Antibody Fv variants against Protein CutA

The target is Protein CutA from Aphidini: MYKCGIHSIVHVTAPSIEFAKSLARGIITKDLAACVNLIPNVTSIYKWKGEVTEDSEILMIIKTRTSRIEDLTNYVKSAHPYEVCEVISTKIENGNIPYLKWISECVPETSEDLVIDANKTDLSETKK

The starting Fv, numbered sequentially along each chain: VH: EVQLVESGGGLVQPGGSLKLSCAASGFTFSSDFMNWVRQAPGKGLEWVARIELKKYGYDTYYADSVKDRFTISRDDSKNTAYLQMNNLKTEDTAVYYCARHDRTGNANVFYWGQGTLVTVSS VL: QTVVTQEPSLTVSPGGTVTLTCGSSTGPVGDGYSVNWVQQKPGQAPRGLIGSVSYLASGTPARFSGSLLGGKAALTLSGVQPEDEAEYYCLLAGVESAVFGGGTKLTVL

Structure prediction before any mutation:
Amino acid sequence: MYKCGIHSIVHVTAPSIEFAKSLARGIITKDLAACVNLIPNVTSIYKWKGEVTEDSEILMIIKTRTSRIEDLTNYVKSAHPYEVCEVISTKIENGNIPYLKWISECVPETSEDLVIDANKTDLSETKK
Amino acid sequence: EVQLVESGGGLVQPGGSLKLSCAASGFTFSSDFMNWVRQAPGKGLEWVARIELKKYGYDTYYADSVKDRFTISRDDSKNTAYLQMNNLKTEDTAVYYCARHDRTGNANVFYWGQGTLVTVSS
Amino acid sequence: QTVVTQEPSLTVSPGGTVTLTCGSSTGPVGDGYSVNWVQQKPGQAPRGLIGSVSYLASGTPARFSGSLLGGKAALTLSGVQPEDEAEYYCLLAGVESAVFGGGTKLTVL
């Protein structure tokens, strides 16, 4: 039985496809997520500083462990051109169990779990 | 008080090597990206390298001009960043600054050391 | 690769207003860079003024402001003081790289 909420979907908006690809690559290579989908041609309509604004943006859909969201959010903030960038998440309630297990295999519970220790076998074994 | 103190500069012949150190205090060193930036005499600033955090795998990035010759590293237990410079060229002559990328607040802000001079001359 | 362009020099009278700009050869600056502004006075180490386009670093006087303007980053000084005479660099920081502009020498006359 799948335990609800151990995985999450994170949304990030990016100003261009080239930045979105670059950020996605960083996220994946740092084991902060299992997969990042890039959805181009998103029209964003919102109020900013009193004015209705319309932007063309890229929507990034990120699948990861809930326990890694703080690390992921801080990484996105450090790379994003905007002071206040969109990084929001929602927990996954259910899904295709083999895919959800694959997310766990790609993303360790903490960045400290990436450090190899002779007495720690679970991270290395689970990522196979 | 935040302090960054570079050392290890000096005179070296072309093809030689040097290792620079940047000793940090007054902040949580392990939470900030560290950079090296250089300034040739009478010229502008040039970004050289960045090293990221343990939680991000200590990933490193380099300017094309120094890639494969320079290696940035850090020792979080000593609050120190390093720049190993190999196969030095005369165009590497510069004051080398270490720079703290403070990313813990709402914005990305840089704090600078005083620099150390590297002269590459025959 | 990426070329970051700043005005080579600008002159302003004390009390005046001046805007320095920073453009990228690869497209609008706001599309992929965290923008930082750095001040350097002769014989001194650089000093961070502004991060993330518009955030004033601690100790940066309120007369400095940062913004995006027409696809470029802009540093505006309102009520310029003689001690603002310096060289100003923008830094465009991307995910895997960072590039400084050539610097703008600001003269206060």

All structures and outcomes here come from computed predictions, not from measurement.

Variant 1. Substituting N to D at heavy-chain position 108, in CDR-H3, likely disfavors complex formation. The asparagine rests against target S78 and hydrogen-bonds to its backbone, whereas the aspartate variant cannot be placed reliably on the target. Aspartate has no side-chain hydrogen-bond donor, and its charge may sit poorly beside backbone carbonyls. The starting design remains the current lead.

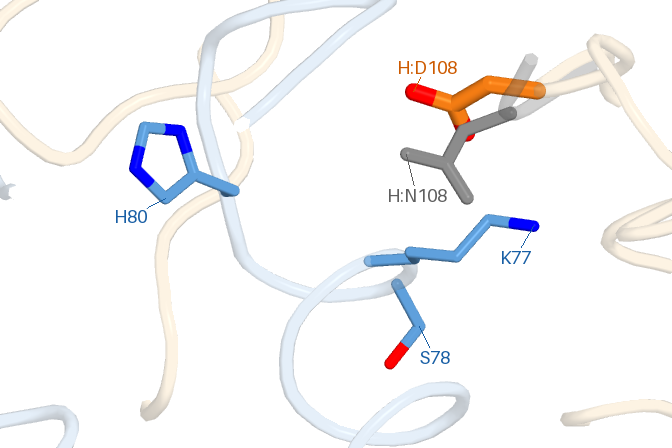
N to D at heavy-chain position 108, overlaid on the earlier pose, with the old side chain in gray, the new one in orange and target K77, S78 and H80 in blue. The close-ups each come from a single predicted structure, whose polar contacts are dashed; the text goes by what most predictions agree on, which may be fewer bonds.

Variant 2. In CDR-L3, V to H at light-chain position 95 weakens predicted binding to the target. The valine lies against target S22 and L23 on a helix, and with histidine no dependable pose emerges. A larger, polar ring may fit this spot badly, and the valine stays.

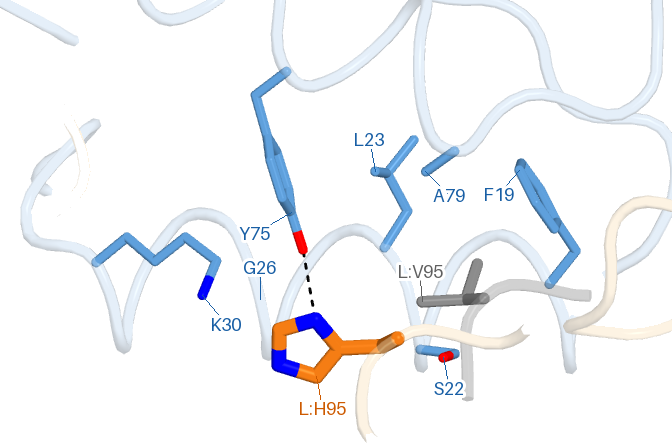
V to H at light-chain position 95, with target F19, S22, L23 and Y75.

Variant 3. When Y to A at heavy-chain position 56 is introduced into the current lead, modelled binding is weakened. This CDR-H2 tyrosine nestles against target K30, L32 and Y75 and hydrogen-bonds to the backbone of target D71 and Y75. The alanine variant's pose is uncertain, but a methyl group presumably cannot fill the space the ring leaves. The substitution is dropped.

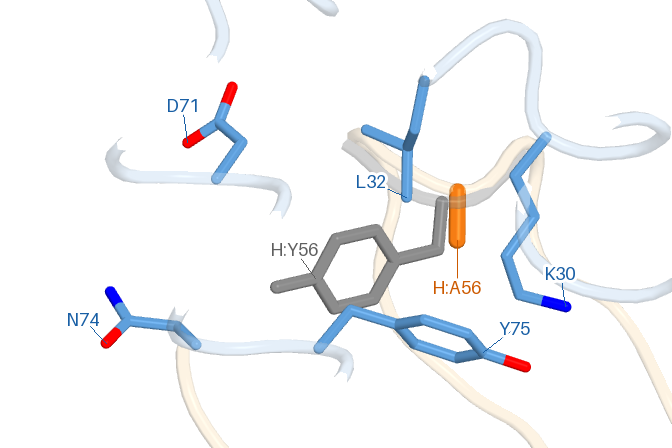
Y to A at heavy-chain position 56, overlaid on the earlier pose, with target K30, L32, D71 and Y75.

Variant 4. With Y to N at light-chain position 55, in CDR-L2, interaction with the target is expected to be disfavored. The tyrosine only grazes target E83, and the variant gives no trustworthy pose, so the contacts do not explain the loss. The tyrosine is kept.

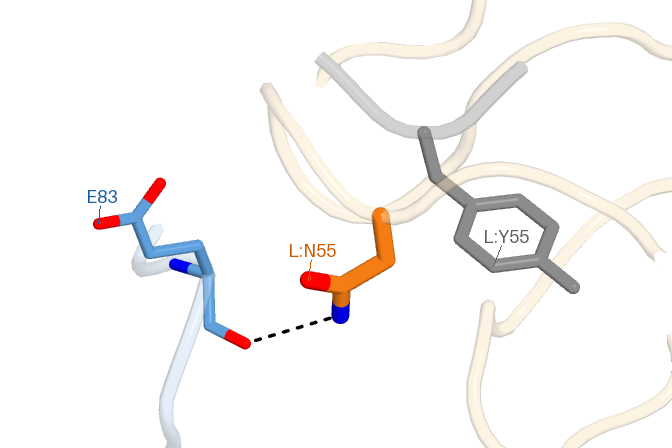
Y to N at light-chain position 55, with target E83.

Variant 5. Substituting G to K at heavy-chain position 57, in CDR-H2, likely favors complex formation by a wide margin. The glycine has no consistent contact, while the lysine lies along target K30, D31 and L114 and forms a salt bridge with that aspartate. The pose also shifts: heavy-chain K54 and Y58 now meet target I116, and the backbone of heavy-chain K55 hydrogen-bonds to target R68. The gain plausibly reflects both the new charge pair and the wider footprint. This variant becomes the current lead.

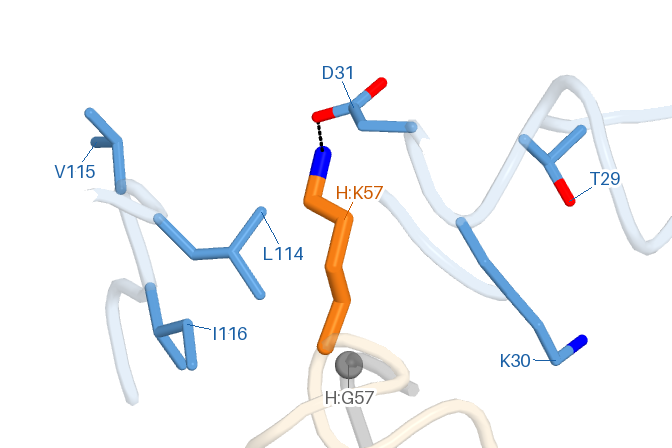
G to K at heavy-chain position 57, with target K30, D31, L114 and I116.

Variant 6. In CDR-L2, V to Y at light-chain position 53 leaves predicted binding about as it is. The valine just brushes target P81, whereas the tyrosine contacts target Y82 and E83 and hydrogen-bonds to the backbone of target H80 and Y82. Elsewhere, heavy-chain D59 gains a hydrogen bond to target T29, and light-chain E96 reaches target S22. Losses may offset these gains, as heavy-chain N108 gives up its packing against target S78 and light-chain S54 its hydrogen bond to target E83. The substitution is not carried forward.

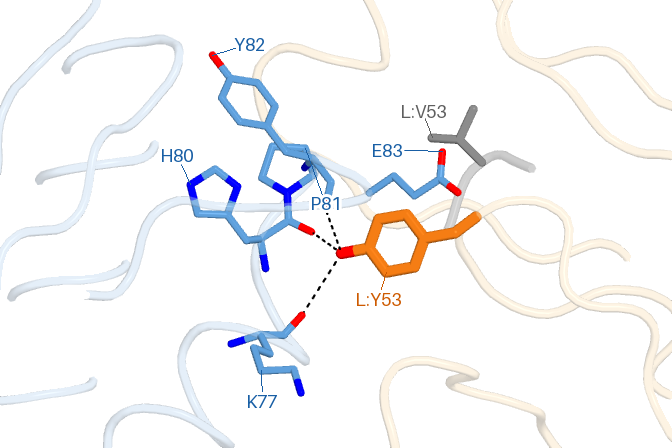
V to Y at light-chain position 53, with target H80, P81, Y82 and E83.

Variant 7. When Y to F at light-chain position 33, in CDR-L1, is introduced, modelled binding is essentially unchanged. Either ring makes only glancing contact with target P81, which suggests that the hydroxyl contributes little. The current lead stands.

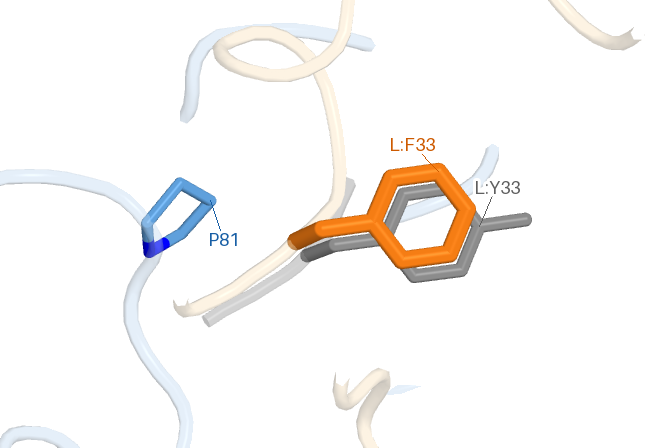
Y to F at light-chain position 33, with target P81.

Variant 8. With N to I at heavy-chain position 108, interaction with the target is expected to be largely unaffected. Both side chains sit against target S78. Heavy-chain D59 picks up target T29 and light-chain E96 picks up target S22, while light-chain S54 loses its hydrogen bond to target E83. Tolerance of isoleucine suggests that aspartate's problem is its charge more than a missing donor, although the two are tested in different leads. The asparagine is retained.

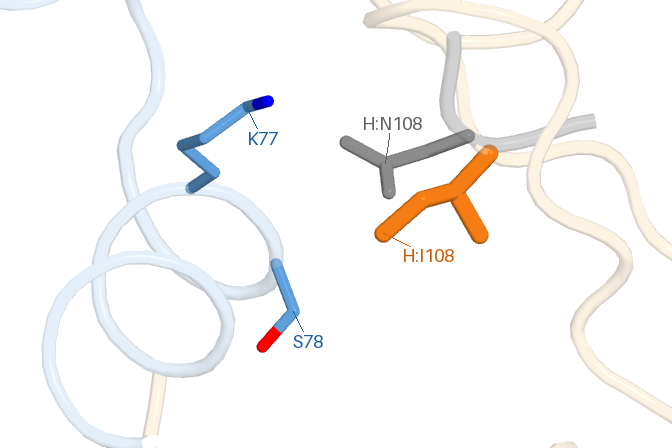
N to I at heavy-chain position 108, with target K77 and S78.

Variant 9. Substituting Y to F at heavy-chain position 56 likely makes little difference to complex formation. The hydrogen bonds to the target backbone disappear, as does the contact of heavy-chain N108 with target S78. The ring still lies against target K30, L32 and Y75, and trades target D71 for N74. Set beside the alanine result, this points to the ring as the part that matters. The current lead keeps its tyrosine.

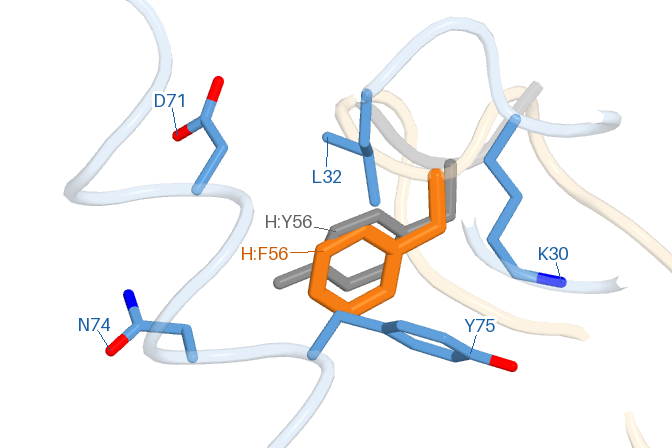
Y to F at heavy-chain position 56, with target K30, L32, D71, N74 and Y75.

Variant 10. In CDR-H2, K to T at heavy-chain position 55 strengthens predicted binding. The lysine's salt bridge with target D71 is lost, but the packing there and the backbone hydrogen bond to target R68 remain, and threonine adds hydrogen bonds to both residues. A short hydroxyl side chain may suit this mixed-charge patch better than a flexible positive one near an arginine. This variant becomes the current lead.

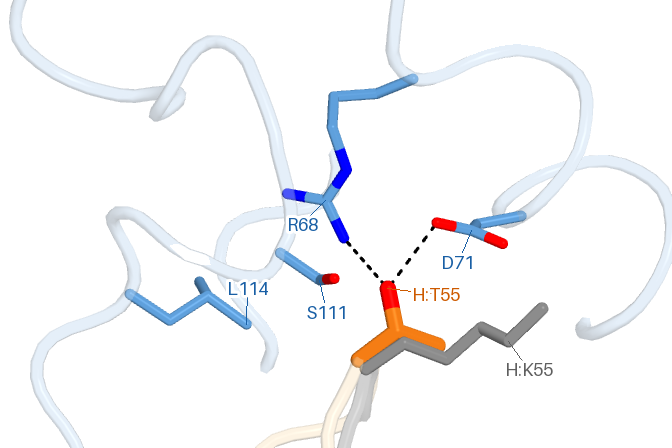
K to T at heavy-chain position 55, with target R68 and D71.

Variant 11. When R to I at heavy-chain position 103, in CDR-H3, is introduced, modelled binding is improved. Isoleucine gives up the arginine's hydrogen bond to the backbone of target N74 but still covers target N74 and S78, and light-chain S34 now meets target A79. A compact nonpolar side chain probably costs less to bury against this helix than a long, charged one. The substitution joins the current lead.

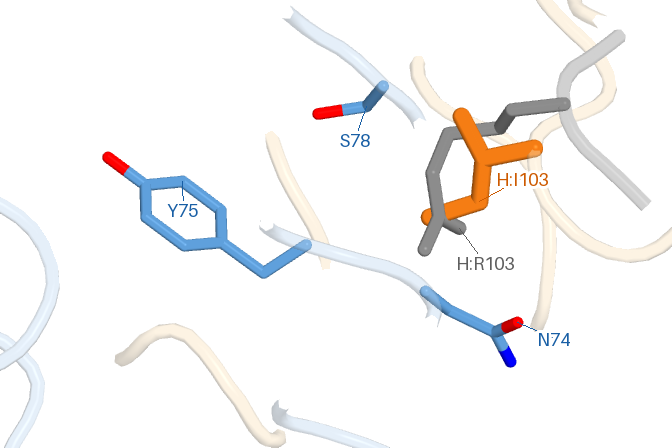
R to I at heavy-chain position 103, with target N74, Y75 and S78.

Variant 12. With Y to F at heavy-chain position 56, now in the updated lead, the interaction is expected to stay about the same. Phenylalanine preserves the packing against target K30, L32, D71 and Y75 and loses only the hydrogen bonds to the target backbone, again implying that the hydroxyl is dispensable. The tyrosine stays.

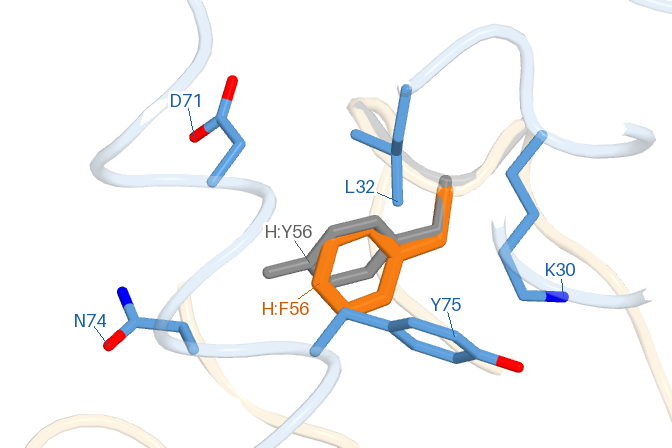
Y to F at heavy-chain position 56, with target K30, L32, D71 and Y75.

Variant 13. Substituting V to H at light-chain position 95, this time in the updated lead, likely disfavors complex formation. The valine touches target F19, S22 and L23. Histidine hydrogen-bonds to target S22 and Y75 but packs against only the serine, so the new polar contacts apparently do not repay the lost hydrophobic ones. The substitution is dropped.

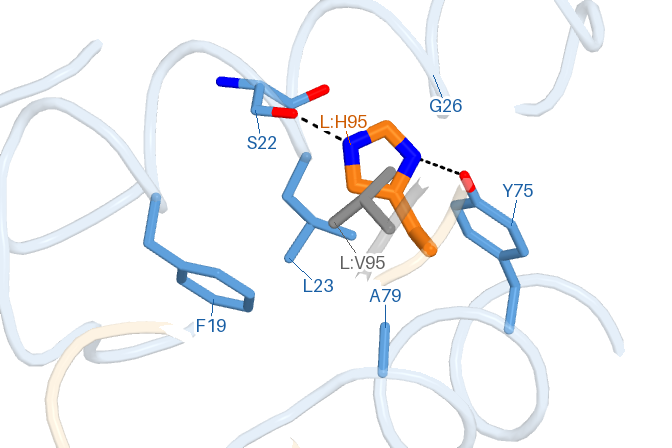
V to H at light-chain position 95, with target F19, S22, L23 and Y75.

Variant 14. In CDR-L1, G to W at light-chain position 30 weakens predicted binding. Tryptophan presses against target P15 and P81, which the glycine hardly reaches, and light-chain D31 bonds to target S16 through its side chain instead of its backbone. Across the interface, heavy-chain K54 loses a salt bridge with target E112, and heavy-chain Y58 leaves target I116. The bulky ring may nudge the whole Fv out of position. The glycine is kept.

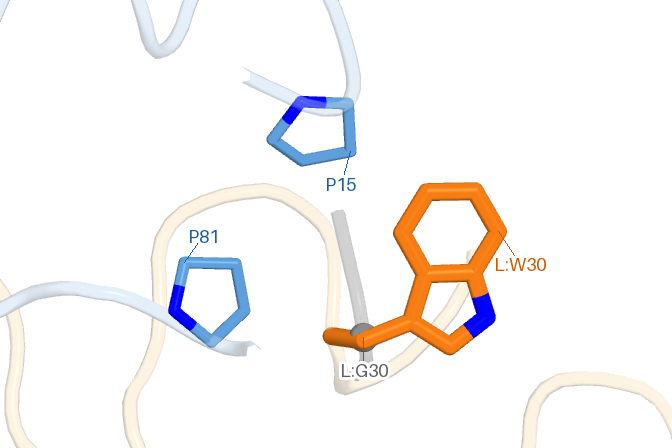
G to W at light-chain position 30, with target P15 and P81.

The best design overall is variant 11, which is predicted to bind far better than the start. It carries three heavy-chain substitutions: K to T at position 55, G to K at position 57 and R to I at position 103.

Its sequence: VH: EVQLVESGGGLVQPGGSLKLSCAASGFTFSSDFMNWVRQAPGKGLEWVARIELKTYKYDTYYADSVKDRFTISRDDSKNTAYLQMNNLKTEDTAVYYCARHDITGNANVFYWGQGTLVTVSS VL: QTVVTQEPSLTVSPGGTVTLTCGSSTGPVGDGYSVNWVQQKPGQAPRGLIGSVSYLASGTPARFSGSLLGGKAALTLSGVQPEDEAEYYCLLAGVESAVFGGGTKLTVL

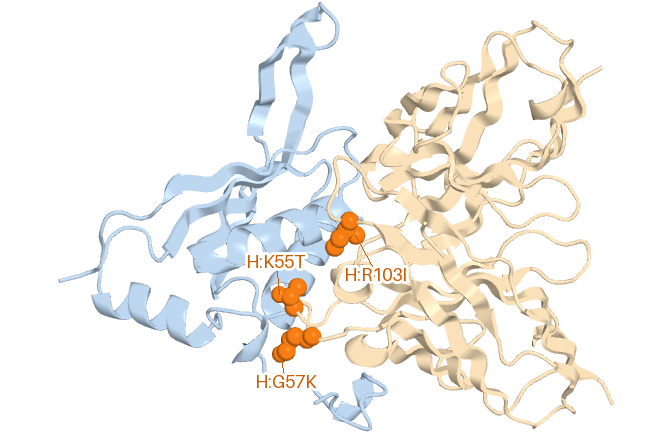
The whole final complex, with the target in pale blue, the binder in pale orange and the side chains that differ from the start as orange spheres.

Against this target, the predictions favor an interface built around heavy-chain CDR-H2. They prefer a small hydrogen-bonding side chain at position 55 for target R68 and D71, an aromatic ring (Y or F) at 56 for target K30, L32 and Y75, and a lysine at 57 for target D31. Heavy-chain E52, D59 and Y61 also engage target K30, though no variant tests them. In heavy-chain CDR-H3, a compact nonpolar residue suits position 103 and an uncharged one suits 108, both beside target S78. At light-chain position 95, a small hydrophobic side chain is favored against target F19 and L23.

The predictions argue against removing the ring at heavy-chain 56 or light-chain 55, and against a negative charge at heavy-chain 108, histidine at light-chain 95 or tryptophan at light-chain 30. Extra local contacts bring no predicted benefit in the variants where they come at the expense of contacts elsewhere.